# Nanobody mutations against a plant glutaredoxin domain

The target is a glutaredoxin domain-containing protein from Mesangiospermae.

Target sequence: MERVSRMVSEKPVVIFSKNSCCMSHTIKSLFCDLGVHPSVHELDEMQRGREIEAALSRLGCNPTVPAVFIGGELVGGENEVMSLHLQRSLKPMLKRAGALWV

Starting nanobody, numbered sequentially along the chain: QVQLVESGGGLVQAGDSLRLSCAASGRTLRNRAMGWFRQALGKEREFVAVISGINGSTYYTDSVKGRFTISRDNAKNTVYLQMNSLKPEDTAVYYCARANLFIPGRPPPSENYSYWGQGTQVTVSS

Folding the sequences together gives this model.
């Protein structure tokens, strides 16, 4: 829990993902298209990936990845992020968090 | 480094109103979630209210719902707690805090906050 809290507090956008997860690639591609460069943590490539995944599960992430944090706040996974994007709410959140200038 | 300074506390009578302010110095809050906690004498610190940094959503502990309103002014780097219809049981030291981690819709535990103010005393006499 403390590790997740520290990781999400240091960057405007933080994504927990796995290279083996197709949904995680969709989310990373969306942010790239918006010109946003999130801090991405590939849990299947990290020594403490299982510890972080357990913490995400306790925070209510199901599936545990992708998990997107903006301004230290859990936004959700693919469905939640795509819903915000379609509602045109994602860019304003990114601007408020300091991740997007235009 | 963020320093938080609370103000607006004092001695009031039951039924009165007070507005607490929490001014940040040093770094901007950068639209992080901000919260108010309180600690009555001999009790553990408890959550009062939180406001989202990314969309402005608010959440309150049940005992203050409808009486307290949290708000923020990002231009002034300040968070407020408007306290109406005060009761003797609201007597406490009130702390402002900045969240590292916020999960919307859940009571935020105090360990998710990394920067705390020194507190301001609110005393409500009957």
């Amino acid at each position: 829990m403390e590790r997740v809290s520290r990781m999400v507090s240091e960057k405007p956008v933080v994504i927990f993902s796995k290279n083996s997860c197709c949904m995680s690639h969709t989310i990373k591609s969306l942010f790239c298209d918006l010109g946003v460069h999130p801090s991405v943590h590939e849990l299947d490539e990290m020594q403490r990936g299982r510890e972080i995944e357990a913490a995400l599960s306790r925070l209510g992430c199901n599936p545990t990845v992708p998990a997107v944090f903006i301004g230290g706040e859990l936004v959700g996974g693919e469905n939640e992020v795509m819903s915000l994007h379609l509602q045109r709410s994602l860019k304003p959140m990114l601007k408020r968090a300091g991740a997007l200038w235009v | 480094q963020v320093q938080l300074v609370e103000s607006g506390g004092g001695l009031v009578q039951a039924g009165d109103s007070l507005r607490l302010s929490c001014a940040a110095s040093g770094r901007t809050l950068r639209n992080r979630a901000m919260g108010w906690f309180r600690q009555a004498l001999g009790k553990e610190r408890e959550f009062v209210a939180v406001i989202s940094g990314i969309n402005g959503s608010t959440y309150y502990t049940d005992s203050v719902k409808g009486r307290f309103t949290i708000s923020r002014d990002n231009a002034k780097n300040t968070v407020y707690l408007q306290m109406n219809s005060l009761k003797p049981e609201d007597t406490a030291v009130y702390y402002c805090a900045r969240a590292n981690l916020f999960i919307p819709g859940r009571p935020p535990p105090s360990e998710n906050y990394s920067y705390w103010g020194q507190g301001t005393q609110v005393t409500v006499s009957s």

All structures and binding effects here come from computational prediction, not measurement.

## 1. What does Asn31His/Arg32Lys do in CDR1?

It brings a large predicted loss, and the variant cannot be placed reliably on the target. In the parent sequence, Asn31 only grazes target Arg96 and Ala97, while Arg32 hydrogen-bonds to the target backbone at Val8, Ser9 and Gly71. Lysine keeps the charge but may not reproduce that network, though His31 could also be responsible.

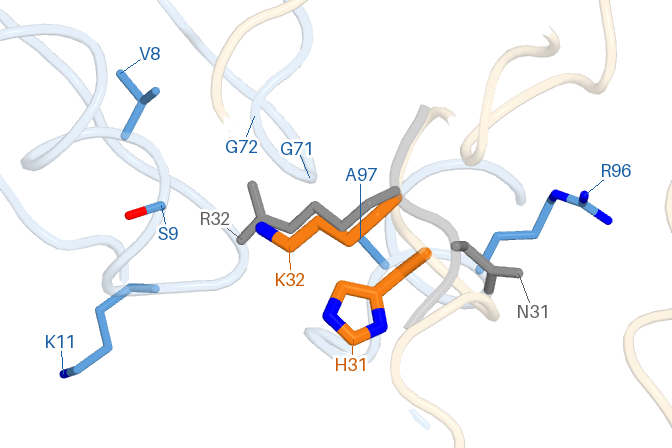
Asn31His/Arg32Lys near target Val8, Ser9, Gly71 and Arg96, with old side chains gray, new ones orange and target residues blue. In every panel, a dashed line is a polar contact in that particular model; the text goes by what most predictions agree on, which may be fewer bonds.

## 2. How does Asn31Arg/Ser52Thr/Gly53Leu/Phe102Glu fare?

It comes out far behind in the prediction, with no trustworthy binding geometry. Three of the replaced residues engage target Glu73: Ser52 and Gly53 of CDR2 through hydrogen bonds, and Phe102 of CDR3 through packing. Added bulk and a neighbouring negative charge could both disturb this spot.

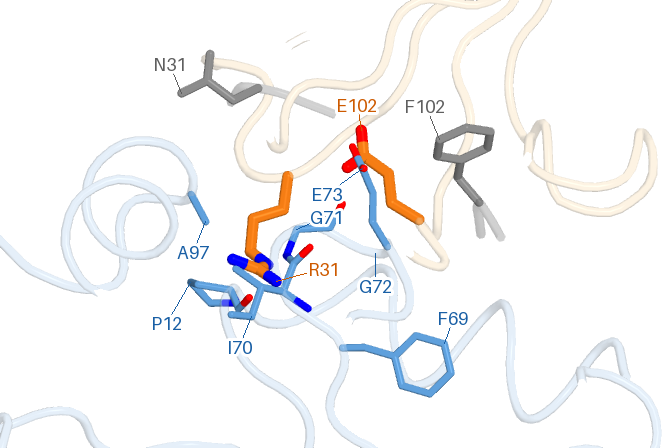
Phe102Glu and Asn31Arg, laid onto the parent's pose, near target Gly72, Glu73 and Ala97.

## 3. What follows from Leu101Phe/Phe102Ile in CDR3?

The pair is predicted to be strongly deleterious, and the pose becomes uncertain. The parent's Leu101 nestles among target Ser5, Val8, Leu59 and Phe69, while Phe102 pairs backbone to backbone with target Gly72 and Leu74. A ring may crowd the first site, or a branched side chain may suit the second poorly.

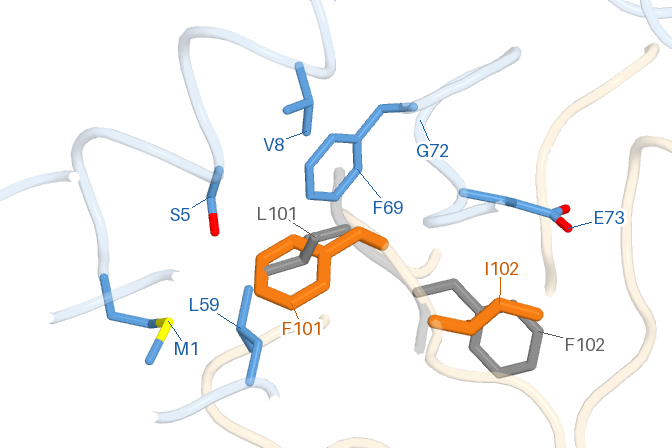
Leu101Phe/Phe102Ile beside target Val8, Leu59, Phe69 and Glu73.

## 4. What is the effect of Pro104Tyr?

This single mutation gives a large predicted loss and leaves no dependable model of the complex. The binder's Pro104 rests against target Leu74. Proline restricts the backbone, so it may hold CDR3 in a shape that the bulkier, more flexible tyrosine cannot maintain.

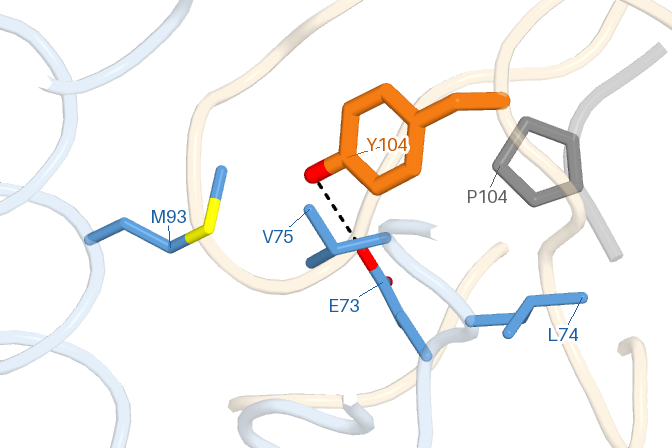
Pro104Tyr near target Glu73, Leu74 and Val75.

## 5. What happens with Asn100Val/Leu101Ile/Phe102Tyr/Asn112Tyr?

The variant comes out ahead in the prediction and becomes the parent sequence. In CDR3, position 100 shifts from target Ser9 to Ser5, and Ile101 lies along the helix at Val4, Ser5 and Val8. Tyr102 preserves the backbone pairing, and Tyr112 reaches target Met1, where asparagine had no stable contact.

More nonpolar contact at the start of the target chain may outweigh the hydrogen bonds that the binder's Arg32 loses to Val8 and Ser9. No one mutation can be credited.

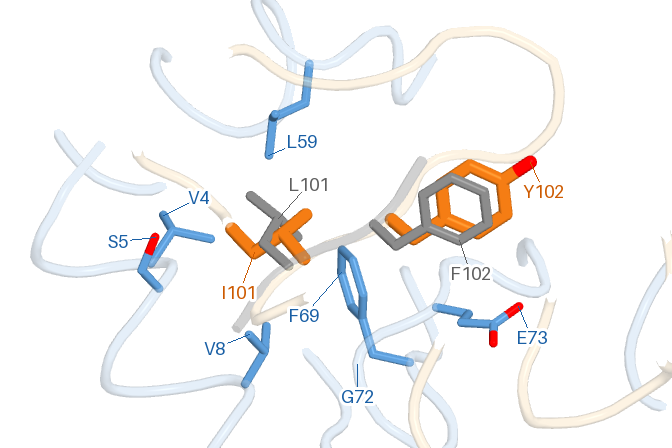
Leu101Ile and Phe102Tyr with target Val4, Ser5, Val8 and Glu73.

## 6. Where does Leu29Arg/Ile54Gly lead?

It is predicted to be neutral, so the parent sequence stays. In CDR2, Gly54 gives up isoleucine's packing against target Ile70, Glu73 and Met93, but its backbone bonds to Arg96 as well as Glu73. In CDR1, Arg29 finds target Trp101, where leucine had no lasting partner, and Asn31 settles against target Arg96. These additions may offset the lost packing.

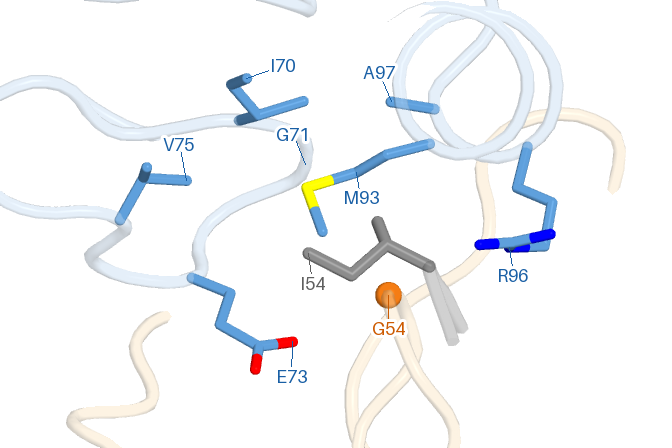
Ile54Gly facing target Ile70, Glu73, Met93 and Arg96.

## 7. What does Arg30Gly/Asn55Arg change?

It yields a predicted gain, and both mutations are carried forward. Like the asparagine before it, the binder's Arg55 touches target Met93, but it adds a salt bridge to Glu73. Position 30 stays marginal, near target Arg96.

Binder residues 53 and 54 lose their backbone bonds to Glu73, while Asn31, Ile54 and Pro104 gain packing with target Arg96, Ala97 and Glu73, respectively. Charge pairing is a plausible cause, though removing a positive charge near Arg96 could also help.

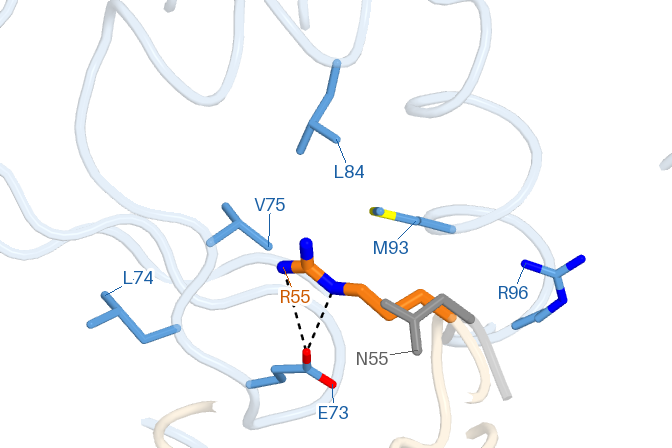
Asn55Arg near target Glu73, Met93 and Arg96.

## 8. How does CDR1 respond to Leu29Phe/Arg32Met?

The result is a predicted loss. Neither new residue holds a contact, whereas Leu29 brushed target Ala97 and Arg32 hydrogen-bonded to the backbone of target Gly71. Methionine's side chain cannot donate that bond, which may explain the setback. The binder's Ile54 also slips off Ala97.

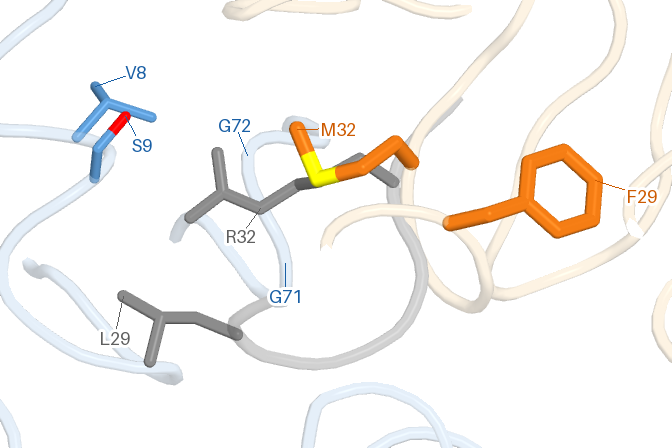
Leu29Phe/Arg32Met, with target Val8, Ser9, Gly71 and Gly72.

## 9. What comes of Pro108Ser?

It is predicted to be beneficial and joins the parent sequence. Neither proline nor serine makes a steady target contact from this CDR3 position, and the binder's Ile101 and Ile103 lose touch with target Leu59 and Phe69, respectively. The contacts do not explain the gain.

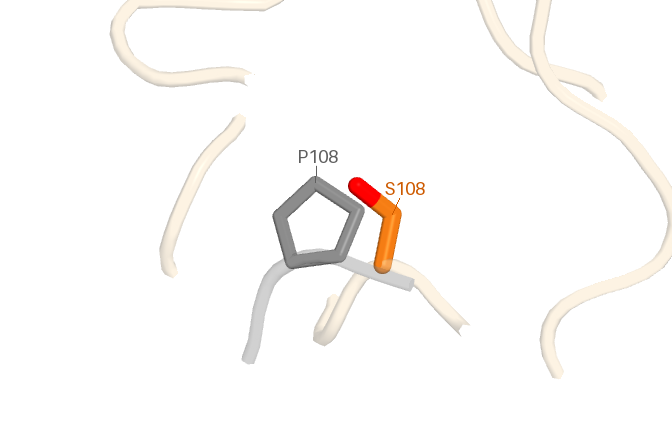
Pro108Ser, with no target residue close enough to draw.

## 10. How does Asn31Asp/Arg55Ser/Tyr102Thr/Ile103Leu compare?

It falls far behind in the prediction. Ser55 forfeits the salt bridge to target Glu73, and Thr102 keeps its backbone pairing but no longer leans on that glutamate. Asp31 loses asparagine's backbone bond to target Arg96, which now lies near the like-charged binder Arg72. Leu103 retains target Leu59 and Leu74, so weaker contact around Glu73 and Arg96 seems the likelier cause.

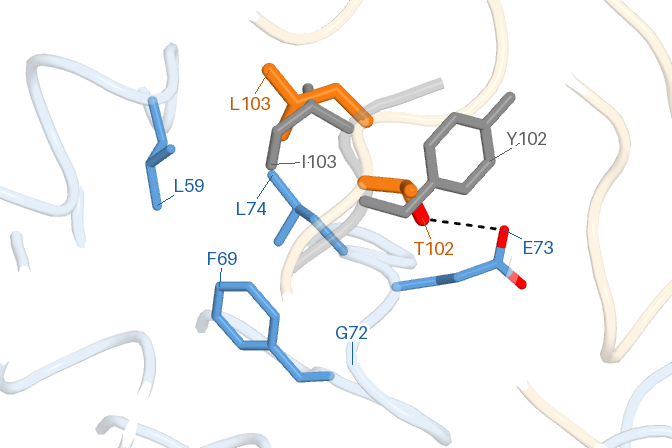
Tyr102Thr and Ile103Leu beside target Leu59, Gly72, Glu73 and Leu74.

## 11. What does Gly53Tyr/Ile54Gln/Ser57Thr/Val100Ile bring?

A large predicted loss follows. Tyr53 and Gln54 add contacts with target Arg96, but Gln54 drops isoleucine's packing with Ile70 and Ala97. The binder's Asn31 also lets go of Arg96, and Ser52 of Glu73. Thr57 loses only a faint contact, and Ile100 still meets target Ser5. The new CDR2 side chains may displace more useful interactions than they supply.

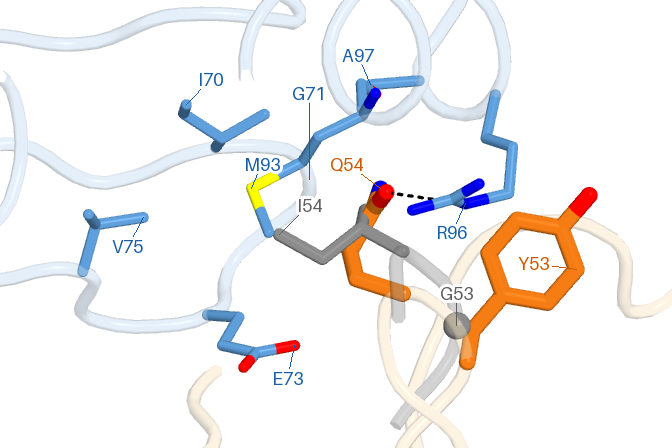
Gly53Tyr and Ile54Gln near target Ile70, Glu73, Met93 and Arg96.

## 12. What is the outcome of Ser52Arg/Ile54Pro/Ile101Leu/Tyr102His?

The set is predicted to be highly deleterious, with no credible pose. It alters the binder's Ser52 and Tyr102 at target Glu73, Ile54 at Ile70 and Met93, and Ile101 on the first helix. Arginine may be too large at 52, and proline could distort CDR2, but the causes cannot be separated.

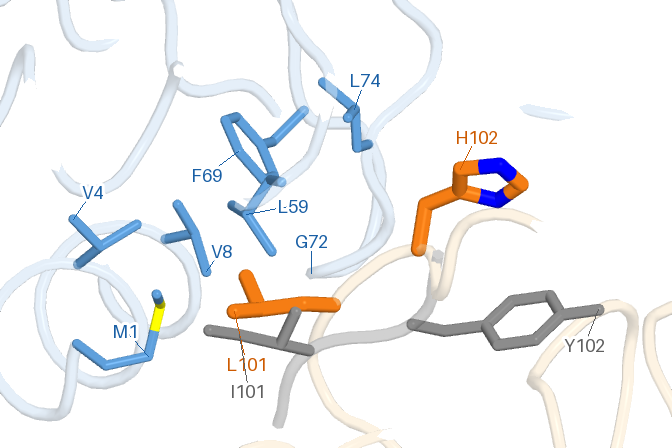
Ile101Leu and Tyr102His with target Val4, Val8, Gly72 and Leu74.

## 13. What does Ile54Ser do on its own?

It comes out far behind in the prediction. Ser54 gains a hydrogen bond to target Glu73 but gives up packing with Ile70 and Ala97. The binder's Asn31 loses its backbone bond to target Arg96, and Arg55 leaves Met93.

Glycine was tolerated here alongside Arg29 in an earlier parent, so size alone may not be the issue. A polar group may sit poorly on this largely nonpolar patch.

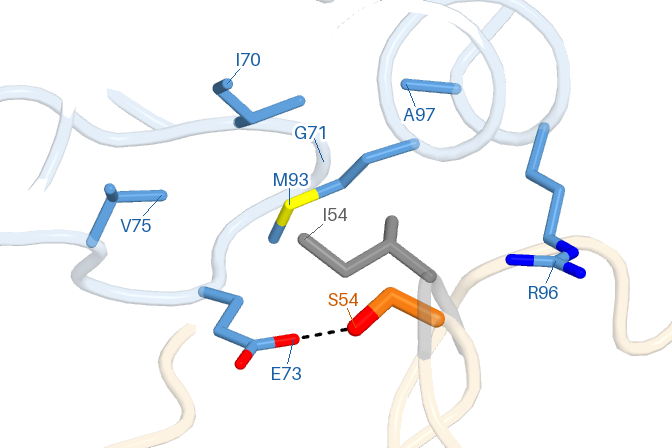
Ile54Ser among target Ile70, Glu73, Met93 and Ala97.

## 14. How does Gly30Gln/Asn31Glu/Ile54Gln/Pro104Leu turn out?

It produces a large predicted loss. Gln30 stays peripheral, and Glu31 only skims target Arg96 despite their opposite charges, losing the backbone bond. Gln54 again misses target Ile70 and Ala97, Leu104 abandons proline's contact with Glu73, and the binder's Ile101 leaves Val4. The damage probably spans all three loops.

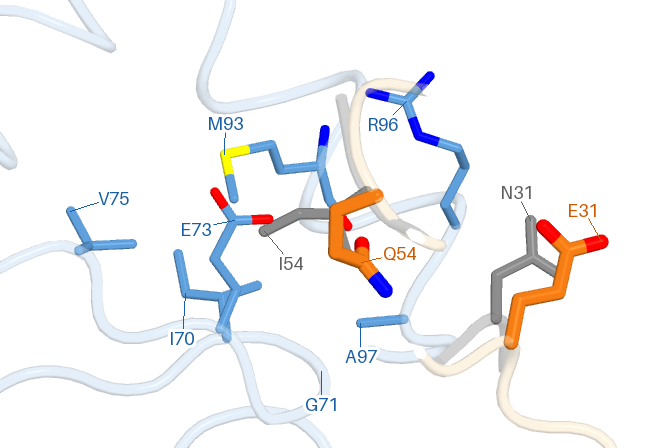
Asn31Glu and Ile54Gln near target Ile70, Met93, Arg96 and Ala97.

## 15. What results from Arg32Asn/Val100Pro?

The pair is predicted to be strongly deleterious. Pro100 still touches target Ser5, but Asn32, perhaps too short, loses arginine's bond to Gly71. The binder's Asn31 detaches from target Arg96, and Ile54 trades Ile70 for Gly71. New contacts from Ile101 to target Leu59 and Phe69 apparently do not compensate.

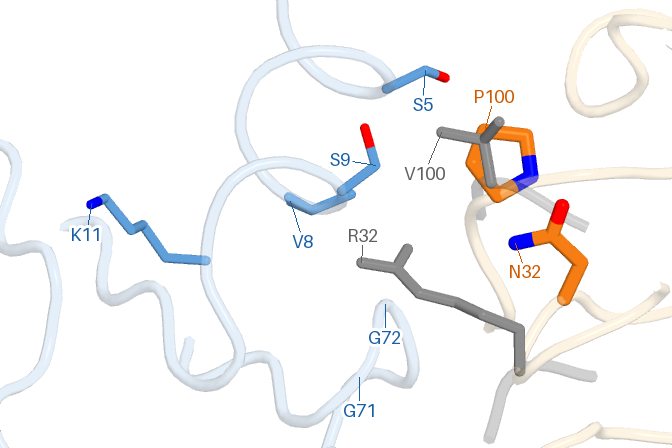
Arg32Asn/Val100Pro beside target Ser5, Val8, Ser9 and Gly71.

## 16. What about Ile54Glu alone?

The predicted loss is large. Of isoleucine's target partners, Glu54 keeps only Met93, and both it and the binder's Asn31 lose their backbone bonds to Arg96. A negative charge probably fits badly between nonpolar residues and target Glu73.

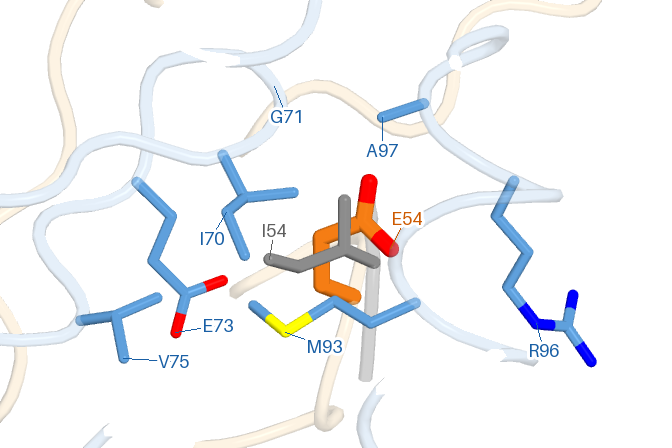
Ile54Glu near target Ile70, Glu73, Met93 and Arg96.

## 17. How does Asn31Phe/Arg32Trp/Ile101Leu/Ile103Phe perform?

It lands far behind in the prediction. Phe103 adds target Cys61 and Phe69 to its contacts, but Leu101 swings from the first helix to Leu59 and Phe69, and the binder's Val100 leaves Ser5. Phe31 and Trp32 touch the target without the former hydrogen bonds to Arg96 and Gly71. Extra aromatic surface seems a poor substitute for those anchors.

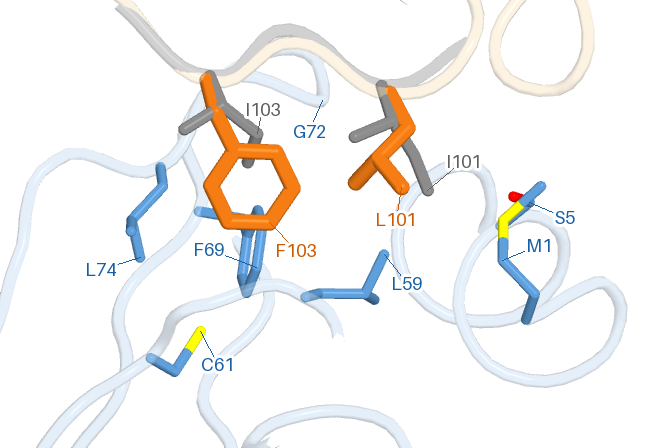
Ile101Leu and Ile103Phe with target Ser5, Leu59, Cys61 and Phe69.

## Which design ranks best overall?

The design from trial 9 does, with a confidently modelled interface and a large predicted gain over the start. It carries Arg30Gly/Asn55Arg/Asn100Val/Leu101Ile/Phe102Tyr/Pro108Ser/Asn112Tyr.

Final sequence: QVQLVESGGGLVQAGDSLRLSCAASGRTLGNRAMGWFRQALGKEREFVAVISGIRGSTYYTDSVKGRFTISRDNAKNTVYLQMNSLKPEDTAVYYCARAVIYIPGRPSPSEYYSYWGQGTQVTVSS

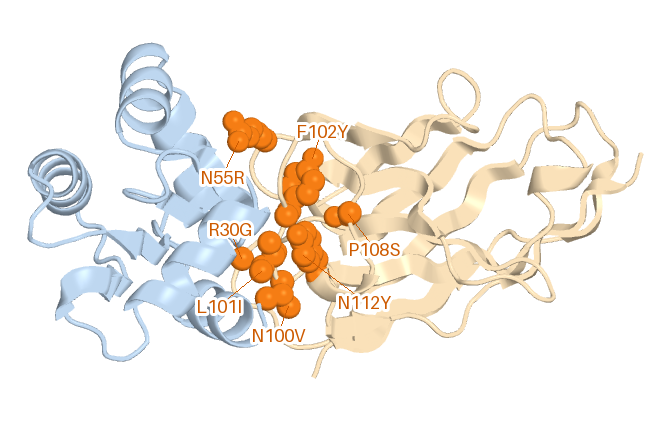
The final complex, with the target pale blue, the binder pale orange and side chains that differ from the start as orange spheres.

## What does this target want from a binder?

The predictions favor surrounding target Glu73 with a small hydrogen-bonding Ser52, a positive Arg55, an aromatic Tyr102 and Pro104. Tyr102 also pairs its backbone with target Gly72 and Leu74.

They favor nonpolar side chains on either side: Ile54 against target Ile70, Met93 and Ala97, Val100 and Ile101 along the first helix, and Ile103 and Tyr112 at Leu59. The binder's Asn31, Arg32 and Arg106 secure the edges by bonding to the target backbone at Arg96, Gly71 and Leu59, respectively. Away from the interface, serine is preferred to proline at 108.

On the same evidence, avoid polar or acidic side chains at binder position 54 and tyrosine at 104. Replacing Arg32 or enlarging Ser52 or Gly53 also looks risky, although those mutations were only tried in combination with others.